Side-chain preferences of a minibinder against a bacterial ribosomal subunit interface protein

The starting design was a helical minibinder of 67 residues, modelled with its second and fourth helices lying against a largely helical face of a bacterial ribosomal subunit interface protein. All structures and effects were computed rather than measured, each effect reflecting how a structure prediction model rated the interface.

Target sequence: MQIQIRTDHNIEGHEALADWVSSVIKDALSRVSDRITSVDVHLSNQNSDHHEDGNDSMRCMIEARLEGHQPLAVTDQSATLNQSVDGAVEKLTHLIDHTLGRLEHQANHRTDPPLSRSS

Starting binder sequence: MTQKEAVRIINRILASSSPEIAKEVMSLVKNILPQDPEELGRMSERRRAIHVTIIIREWEKLKAEAQ

Co-folded model of the target and the binder:
């Protein structure tokens, strides 16, 4: 699983932040990392718009490429950088789980498992 | 890692650091950890440990550069 982190130039500490986000992604996706070829993360600051409705200036966009599937993408925009990353990762995890469940259902549709059901 | 453990580690790092290093560590803490204690407490123990580990690694790099 390759992870690439990009930050807007308005965000200081790119190296430490990239290290941080990579670690969060690796942990969150650890159970399914062999199904994921790449993850691209973009951190941006919407900053100077004077916090319209939600006053959420920090955006995290994540694109994940699953083997044999169209890329999945999520975004989260929050008041702080850590909130935007945490929210986007949570959305991504749910989306991946849902997507993998459908792919496994489709793959299994062609054959019934030889084992009988046990409750 | 509990919230109490995380706070203790961060405070020890800051107290043992030069003012220049402490400033850099605080900047990182503000970027990656919740400022609200209740929000920090809601973070899972696993995620909290990951975040604190990143802070420790940056602190070690800053100390090495200062020599």
């Amino acid at each position: 699983m390759q992870i690439q982190i990009r930050t807007d130039h308005n965000i200081e500490g790119h190296e430490a932040l990239a290290d941080w986000v990579s670690s969060v992604i690796k942990d969150a996706l650890s159970r399914v990392s062999d199904r994921i070829t790449s993850v691209d993360v973009h951190l941006s600051n919407q900053n100077s718009d004077h916090h319209e409705d939600g006053n959420d200036s920090m955006r995290c966009m994540i694109e994940a490429r699953l083997e044999g599937h169209q890329p999945l993408a999520v975004t989260d925009q929050s008041a702080t950088l850590n909130q935007s990353v945490d929210g986007a990762v949570e959305k991504l995890t749910h989306l991946i789980d849902h997507t993998l469940g459908r792919l496994e259902h489709q793959a299994n549709h062609r054959t019934d498992p030889p084992l009988s059901r046990s409750s | 890692m509990t919230q109490k453990e995380a706070v203790r580690i961060i405070n020890r790092i800051l107290a043992s650091s030069s003012p220049e290093i402490a400033k850099e560590v605080m900047s990182l803490v503000k970027n990656i950890l919740p400022q609200d204690p209740e929000e920090l407490g809601r973070m899972s123990e696993r995620r909290r440990a990951i975040h604190v580990t990143i802070i420790i690694r940056e602190w070690e790099k800053l100390k090495a550069e200062a020599q």

The binder's Ile32, on helix 2, and His51 and Ile54, on helix 4, gathered around the target's Trp20. Nearby, binder Leu28 and Glu58 rested against target Ala16, while the backbone at binder Asn31 and Leu33 hydrogen-bonded to target Asn82. Along helix 4, Arg46, Arg47, Arg57 and Lys61 formed salt bridges with the target's Asp27, Asp86, Asp19 and Glu15, respectively. Each mutant was made from and compared with the working design, meaning the best sequence up to that point.

The first mutant carried asparagine in place of both Arg47 and Arg57, and the predicted effect was strongly negative. The arginines had paired with the target's Asp86 and Asp19, and the mutant could not be placed with confidence. Asparagine is short and neutral, so lost charge pairing is a likely cause, though neither site was tested alone.

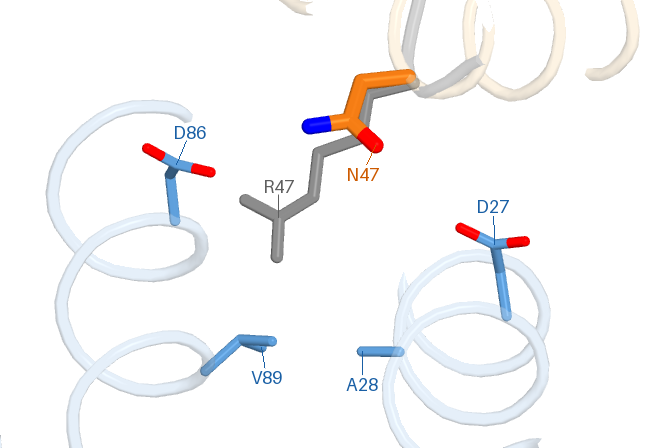
Asparagine (orange) in place of binder Arg47 (gray), laid onto the earlier pose, with target Asp27, Ala28, Asp86 and Val89 in blue. Throughout, dashed lines are the polar contacts of just the one model drawn; a bond that most other predictions lack is treated as absent in the text.

Tyrosine in place of Lys30, with leucine in place of Ile32, also had a large negative predicted effect. Of these helix 2 residues, Lys30 had made no consistent contact, whereas Ile32 had lain against target Trp20. No reliable complex emerged. Leucine branches differently from isoleucine and may fit the ring less well, but the tyrosine could also have contributed.

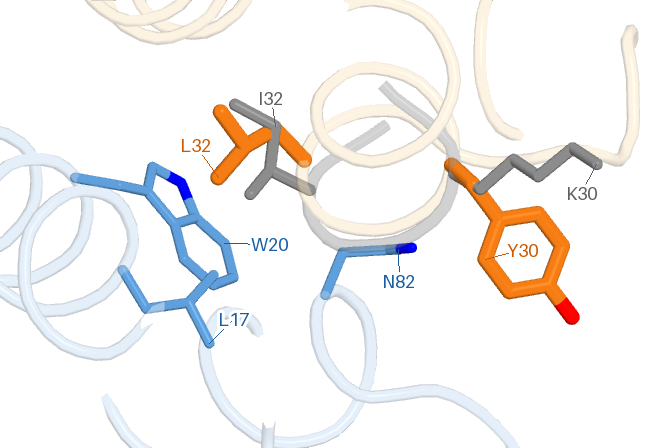
Leucine in place of Ile32 and tyrosine in place of Lys30, laid onto the earlier pose, with target Leu17, Trp20 and Asn82.

With threonine in place of Ile54, the predicted effect was negative. The isoleucine had reached from helix 4 to the target's Asp19 and Trp20, and the pose became uncertain without it. Threonine keeps the branched shape but is smaller and polar, which probably makes it a poorer cover for an aromatic ring.

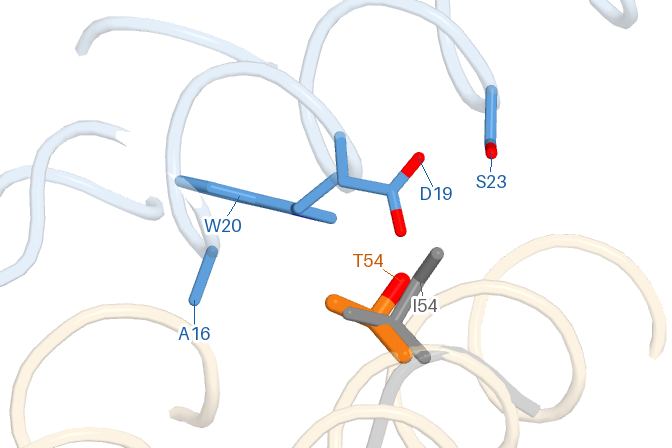
Threonine in place of Ile54, with target Ala16, Asp19, Trp20 and Ser23.

The next mutant combined serine in place of Asn31, asparagine in place of Arg46 and histidine in place of Arg57, to sharply negative predicted effect. It had no dependable pose. Asn31 had bonded to target Asn82 through its backbone, which serine could in principle still do. Removing the positive partners of target Asp27 and Asp19 is therefore the readier explanation, although the three mutations were not separated.

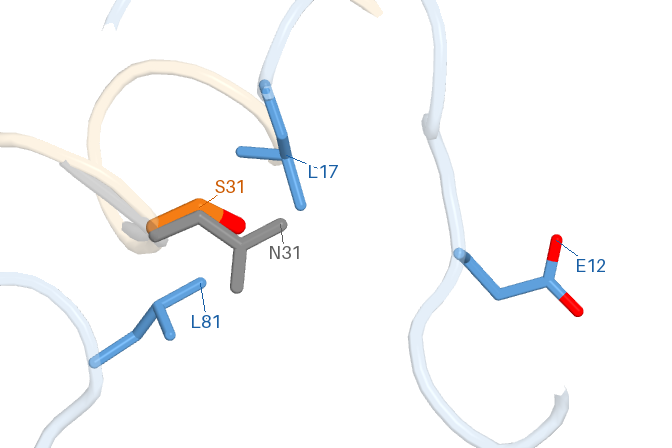
Serine in place of Asn31, laid onto the earlier pose, with target Glu12, Leu17 and Leu81.

The predicted effect of tyrosine in place of Ile32, made alone, was strongly negative. The isoleucine's contact with target Trp20 gave way to an unresolved arrangement, suggesting that a bulky ring with a polar tip did not suit the space beside the tryptophan.

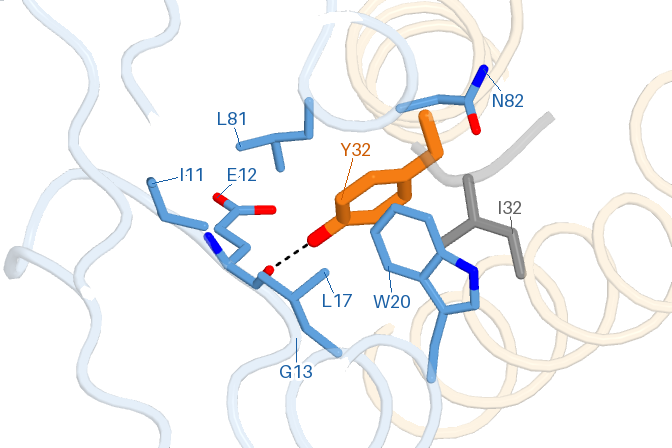
Tyrosine in place of Ile32, with target residues including Leu17, Trp20, Leu81 and Asn82.

Methionine in place of Ile32, valine in place of Ile54 and proline in place of Arg57 together gave a large negative predicted effect. Two neighbours of target Trp20 and the partner of target Asp19 changed at once, and no convincing pose remained. Proline, which lacks a backbone amide hydrogen, may also have distorted helix 4.

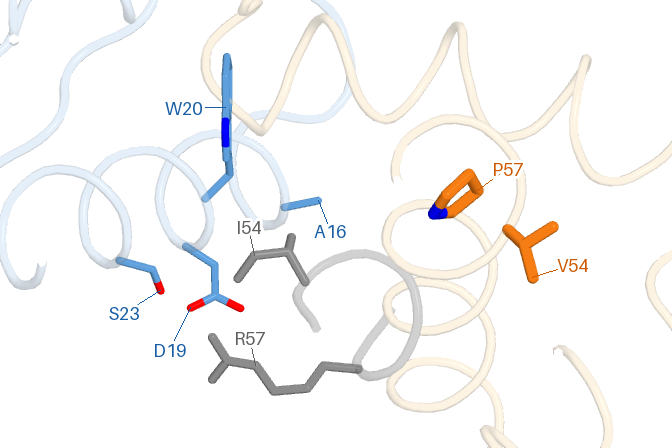
Valine in place of Ile54 and proline in place of Arg57, laid onto the earlier pose, with target Ala16, Asp19, Trp20 and Ser23.

For phenylalanine in place of Leu33, the predicted effect was positive, and this mutant became the working design. Position 33 lies in the loop after helix 2, and both residues made a backbone hydrogen bond to target Asn82. Elsewhere, binder Arg47 gained contact with target Val24. The larger side chain may have adjusted how the binder sat, but its own contacts did not explain the gain.

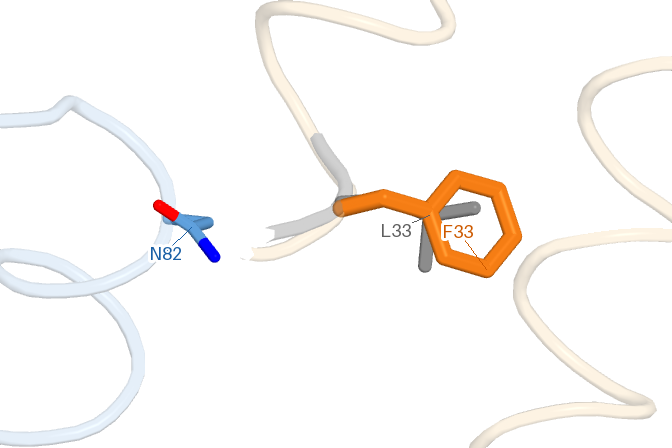
Phenylalanine in place of Leu33, with target Asn82.

On this new background, threonine in place of Ile54 had a strongly negative predicted effect. Once the isoleucine against target Asp19 and Trp20 was gone, the binder again lacked a credible placement. A loss on both backgrounds pointed to a need for nonpolar bulk here.

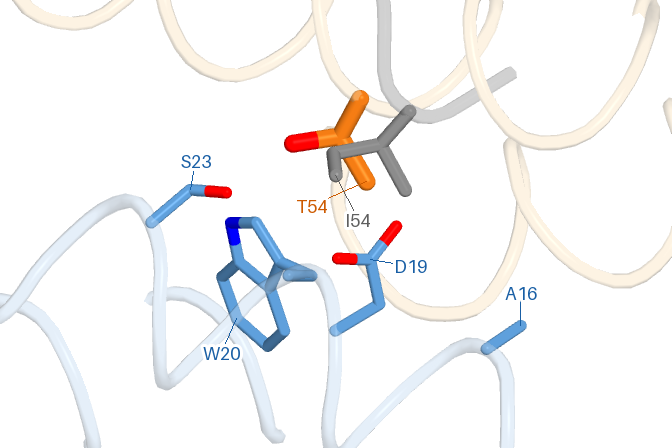
Threonine in place of Ile54, beside target Ala16, Asp19, Trp20 and Ser23.

When tryptophan was put in place of both Asn31 and Ile32, and histidine in place of Ile54, the predicted effect was heavily negative. The original residues had met the target at Asn82, Trp20 and Asp19, and their replacements could not be reliably positioned. Three new rings may have crowded the centre of the interface.

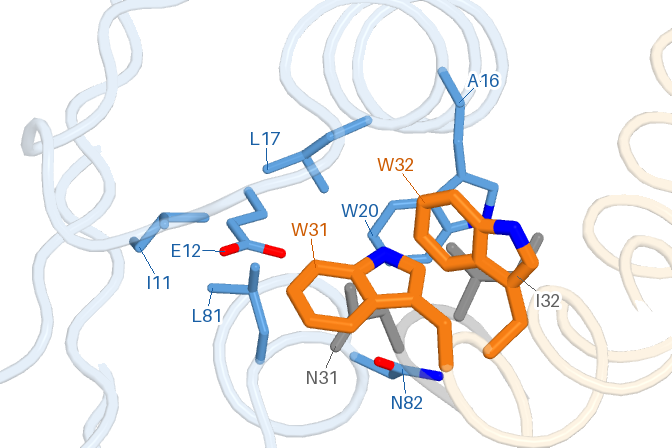
Tryptophan in place of Asn31 and Ile32, with target residues including Glu12, Leu17, Trp20 and Asn82.

Aspartate in place of Glu39, alanine in place of Arg57 and isoleucine in place of Lys61 produced a strongly negative predicted effect. Glu39, on helix 3, had hydrogen-bonded to target Gln83, and Lys61 had paired with target Glu15, while Arg57 by now only grazed target Ser23. Shortening one side chain and removing two positive charges plausibly cost polar contacts, but the complex was too uncertain to show which mattered.

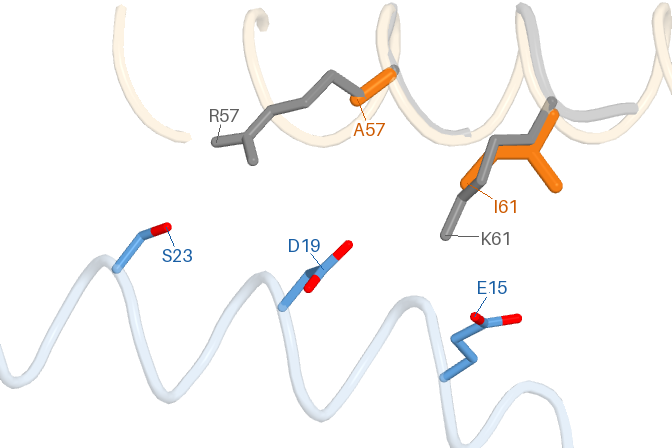
Isoleucine in place of Lys61 and alanine in place of Arg57, laid onto the earlier pose, with target Glu15, Asp19 and Ser23.

Tyrosine in place of Phe33 was strongly negative in its predicted effect. The phenylalanine had bonded to target Asn82 through the backbone, yet adding one hydroxyl group left the pose unsettled. That contact does not account for the loss, though the ring may have occupied surroundings unsuited to a polar group.

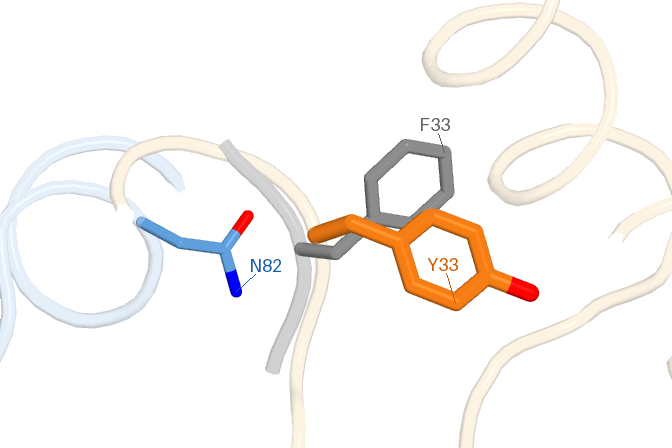
Tyrosine in place of Phe33, with target Asn82.

With leucine in place of both Ile50 and Glu58, the predicted effect was roughly neutral, and the working design was kept. On helix 4, Leu50 retained the contacts with target Ser23 and Asp27 and added Val24, while Leu58 met target Ala16 as the glutamate had. Binder Ile54 gained target Ser23, but binder Arg47 lost target Val24. Packing seemed to have been redistributed with little net benefit.

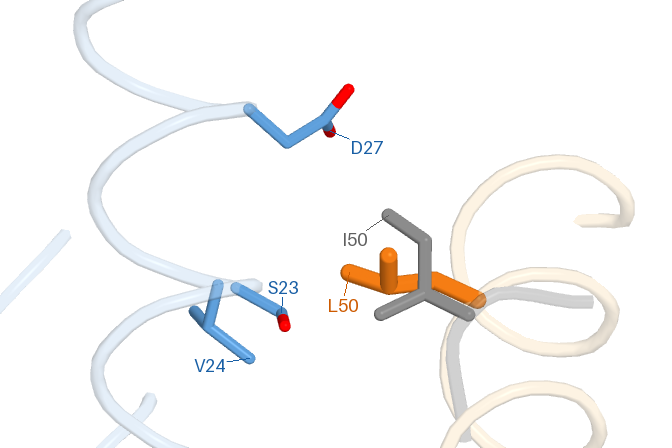
Leucine in place of Ile50, with target Ser23, Val24 and Asp27.

Tyrosine in place of Ile32, now alongside Phe33, had a large negative predicted effect. As before, replacing this neighbour of target Trp20 left no trustworthy pose, so the altered loop had apparently made no room for a ring.

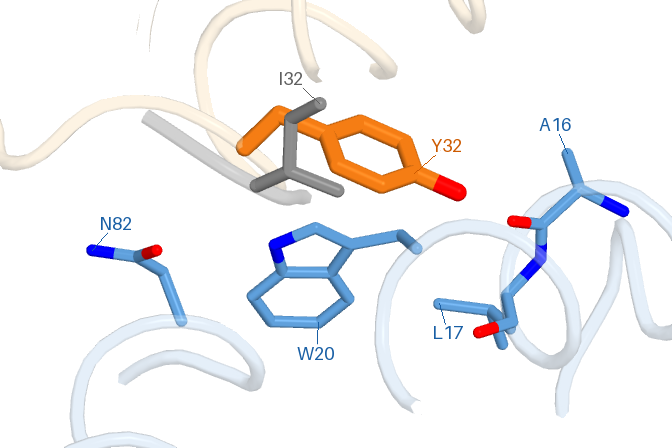
Tyrosine in place of Ile32, with target Ala16, Leu17, Trp20 and Asn82.

For valine in place of Ile32, the predicted effect was likewise strongly negative. Valine is only one carbon smaller than the residue that had touched target Trp20, but the binder's position became doubtful. Since both smaller and larger side chains fared poorly, the site appeared to demand a close match in shape.

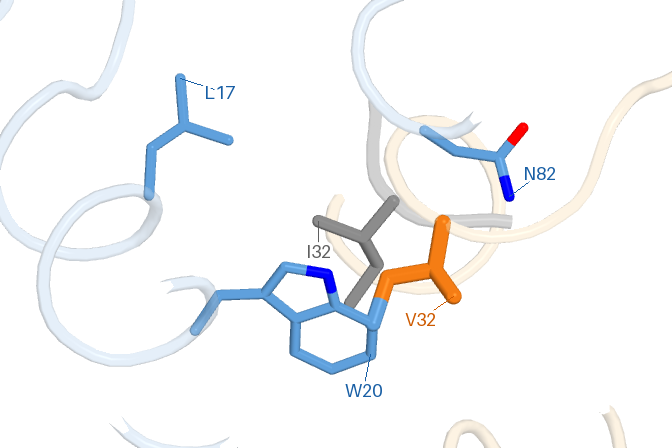
Valine in place of Ile32, with target Leu17, Trp20 and Asn82.

Methionine in place of Asn31 was paired with tyrosine in place of Arg47, and the predicted effect was sharply negative. Asn31 had made the backbone bond to target Asn82, and Arg47 had lain against target Val24 while pairing with Asp86. The mutant had no well-defined placement. Tyrosine cannot supply that salt bridge, which may have mattered, though the methionine cannot be excluded.

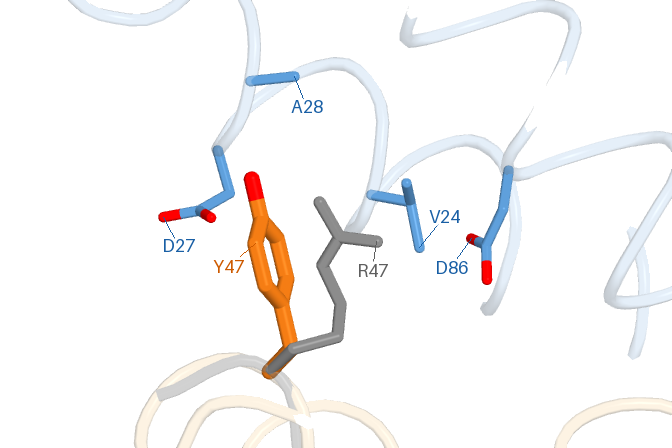
Tyrosine in place of Arg47, laid onto the earlier pose, with target Val24, Asp27, Ala28 and Asp86.

Alanine in place of His51, with arginine in place of Lys61, had a strongly positive predicted effect, and both helix 4 mutations entered the working design. Ala51 still touched target Trp20 but lacked the histidine's hydrogen bond, and Arg61 made no consistent contact where lysine had paired with target Glu15. The binder shifted, bringing its Leu28 against target Leu17 and its Ile32 backbone into a hydrogen bond with target Asn82. In exchange, binder Arg46 and Ile50 lost their packing against target Asp27, binder Arg47 lost its salt bridge to target Asp86, and binder Glu24 approached the like-charged target Glu12. A smaller residue at position 51 may have let helix 2 settle more favorably, but neither mutation was isolated, and these mixed changes do not fully explain so large a gain.

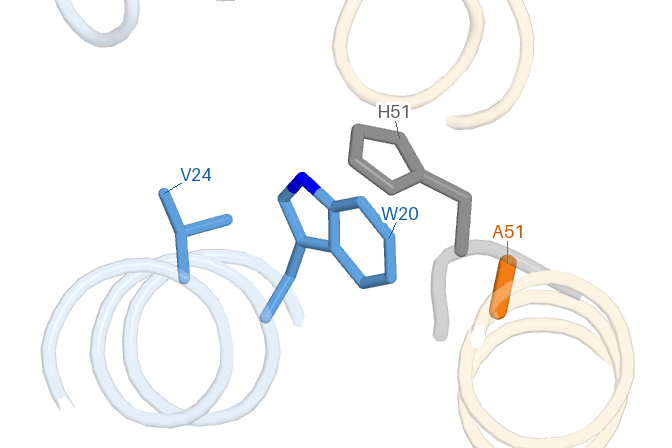
Alanine in place of His51, with target Trp20 and Val24.

Leucine in place of Phe33, threonine in place of Ala51 and tyrosine in place of Glu58 gave a positive predicted effect, and all three were carried forward. Thr51 kept the contact with target Trp20 and restored a hydrogen bond to it. Tyr58 rested on target Ala16 like its predecessor, and position 33 only brushed target Asn82 before and after. The pose moved again: binder Glu39 met and hydrogen-bonded to target Gln83, binder Arg46 regained its packing against target Asp27, and binder Glu24 drew away from target Glu12. Contacts of binder Leu28 with target Leu17 and binder Arg47 with target Trp20 were lost. Threonine may offer histidine's hydrogen bond with less bulk, although the gain belongs to the combination.

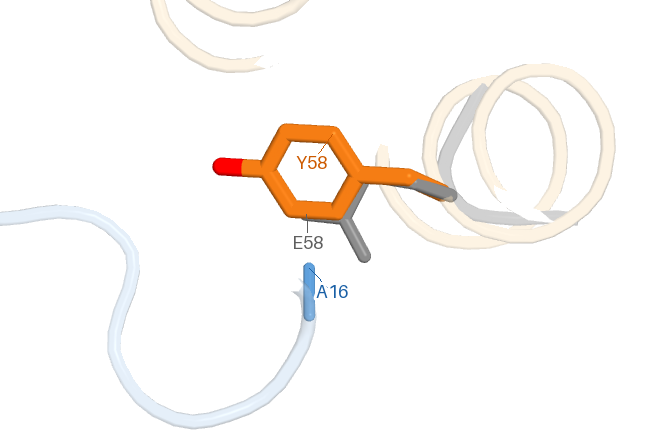
Tyrosine in place of Glu58, with the earlier binder laid onto the new pose beside target Ala16.

This mutant was the best of the series and ranked far above the starting design, from which it differed by Thr51, Tyr58 and Arg61. Its confidently predicted interface included salt bridges from binder Arg46, Arg47 and Arg61 to target Asp27, Asp86 and Glu15, respectively.

Final binder sequence: MTQKEAVRIINRILASSSPEIAKEVMSLVKNILPQDPEELGRMSERRRAITVTIIIRYWERLKAEAQ

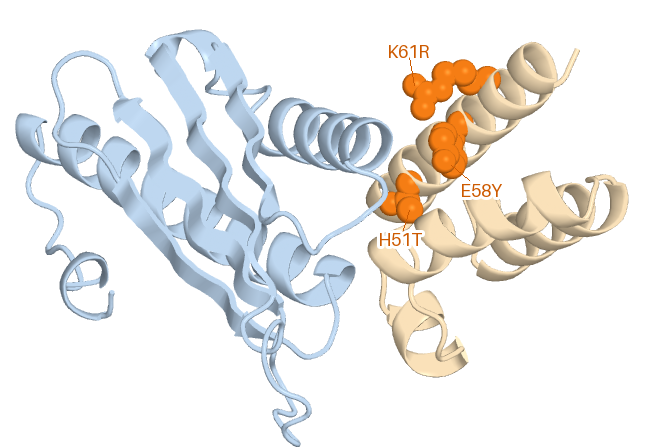
The whole final complex, with the target in pale blue, the binder in pale orange and the side chains that differ from the start as orange spheres.

Overall, the predictions favored a binder that fitted closely around the target's Trp20. The clearest preferences were for isoleucine at binder position 32, where valine and tyrosine each fared poorly alone, and at position 54, where threonine did. Position 51 did best with a small residue, alanine or threonine, though always in company with other mutations. The binder backbone around positions 31 to 33 held the target's Asn82, with leucine or phenylalanine acceptable at 33, while position 58 tolerated glutamate, leucine or tyrosine against target Ala16. Long, positively charged side chains on helix 4 appeared to suit the target's acidic residues, an inference resting on combined mutants. The predictions disfavored resizing Ile32, making position 54 polar, placing tyrosine at 33, and combinations that stripped positive charge from helix 4.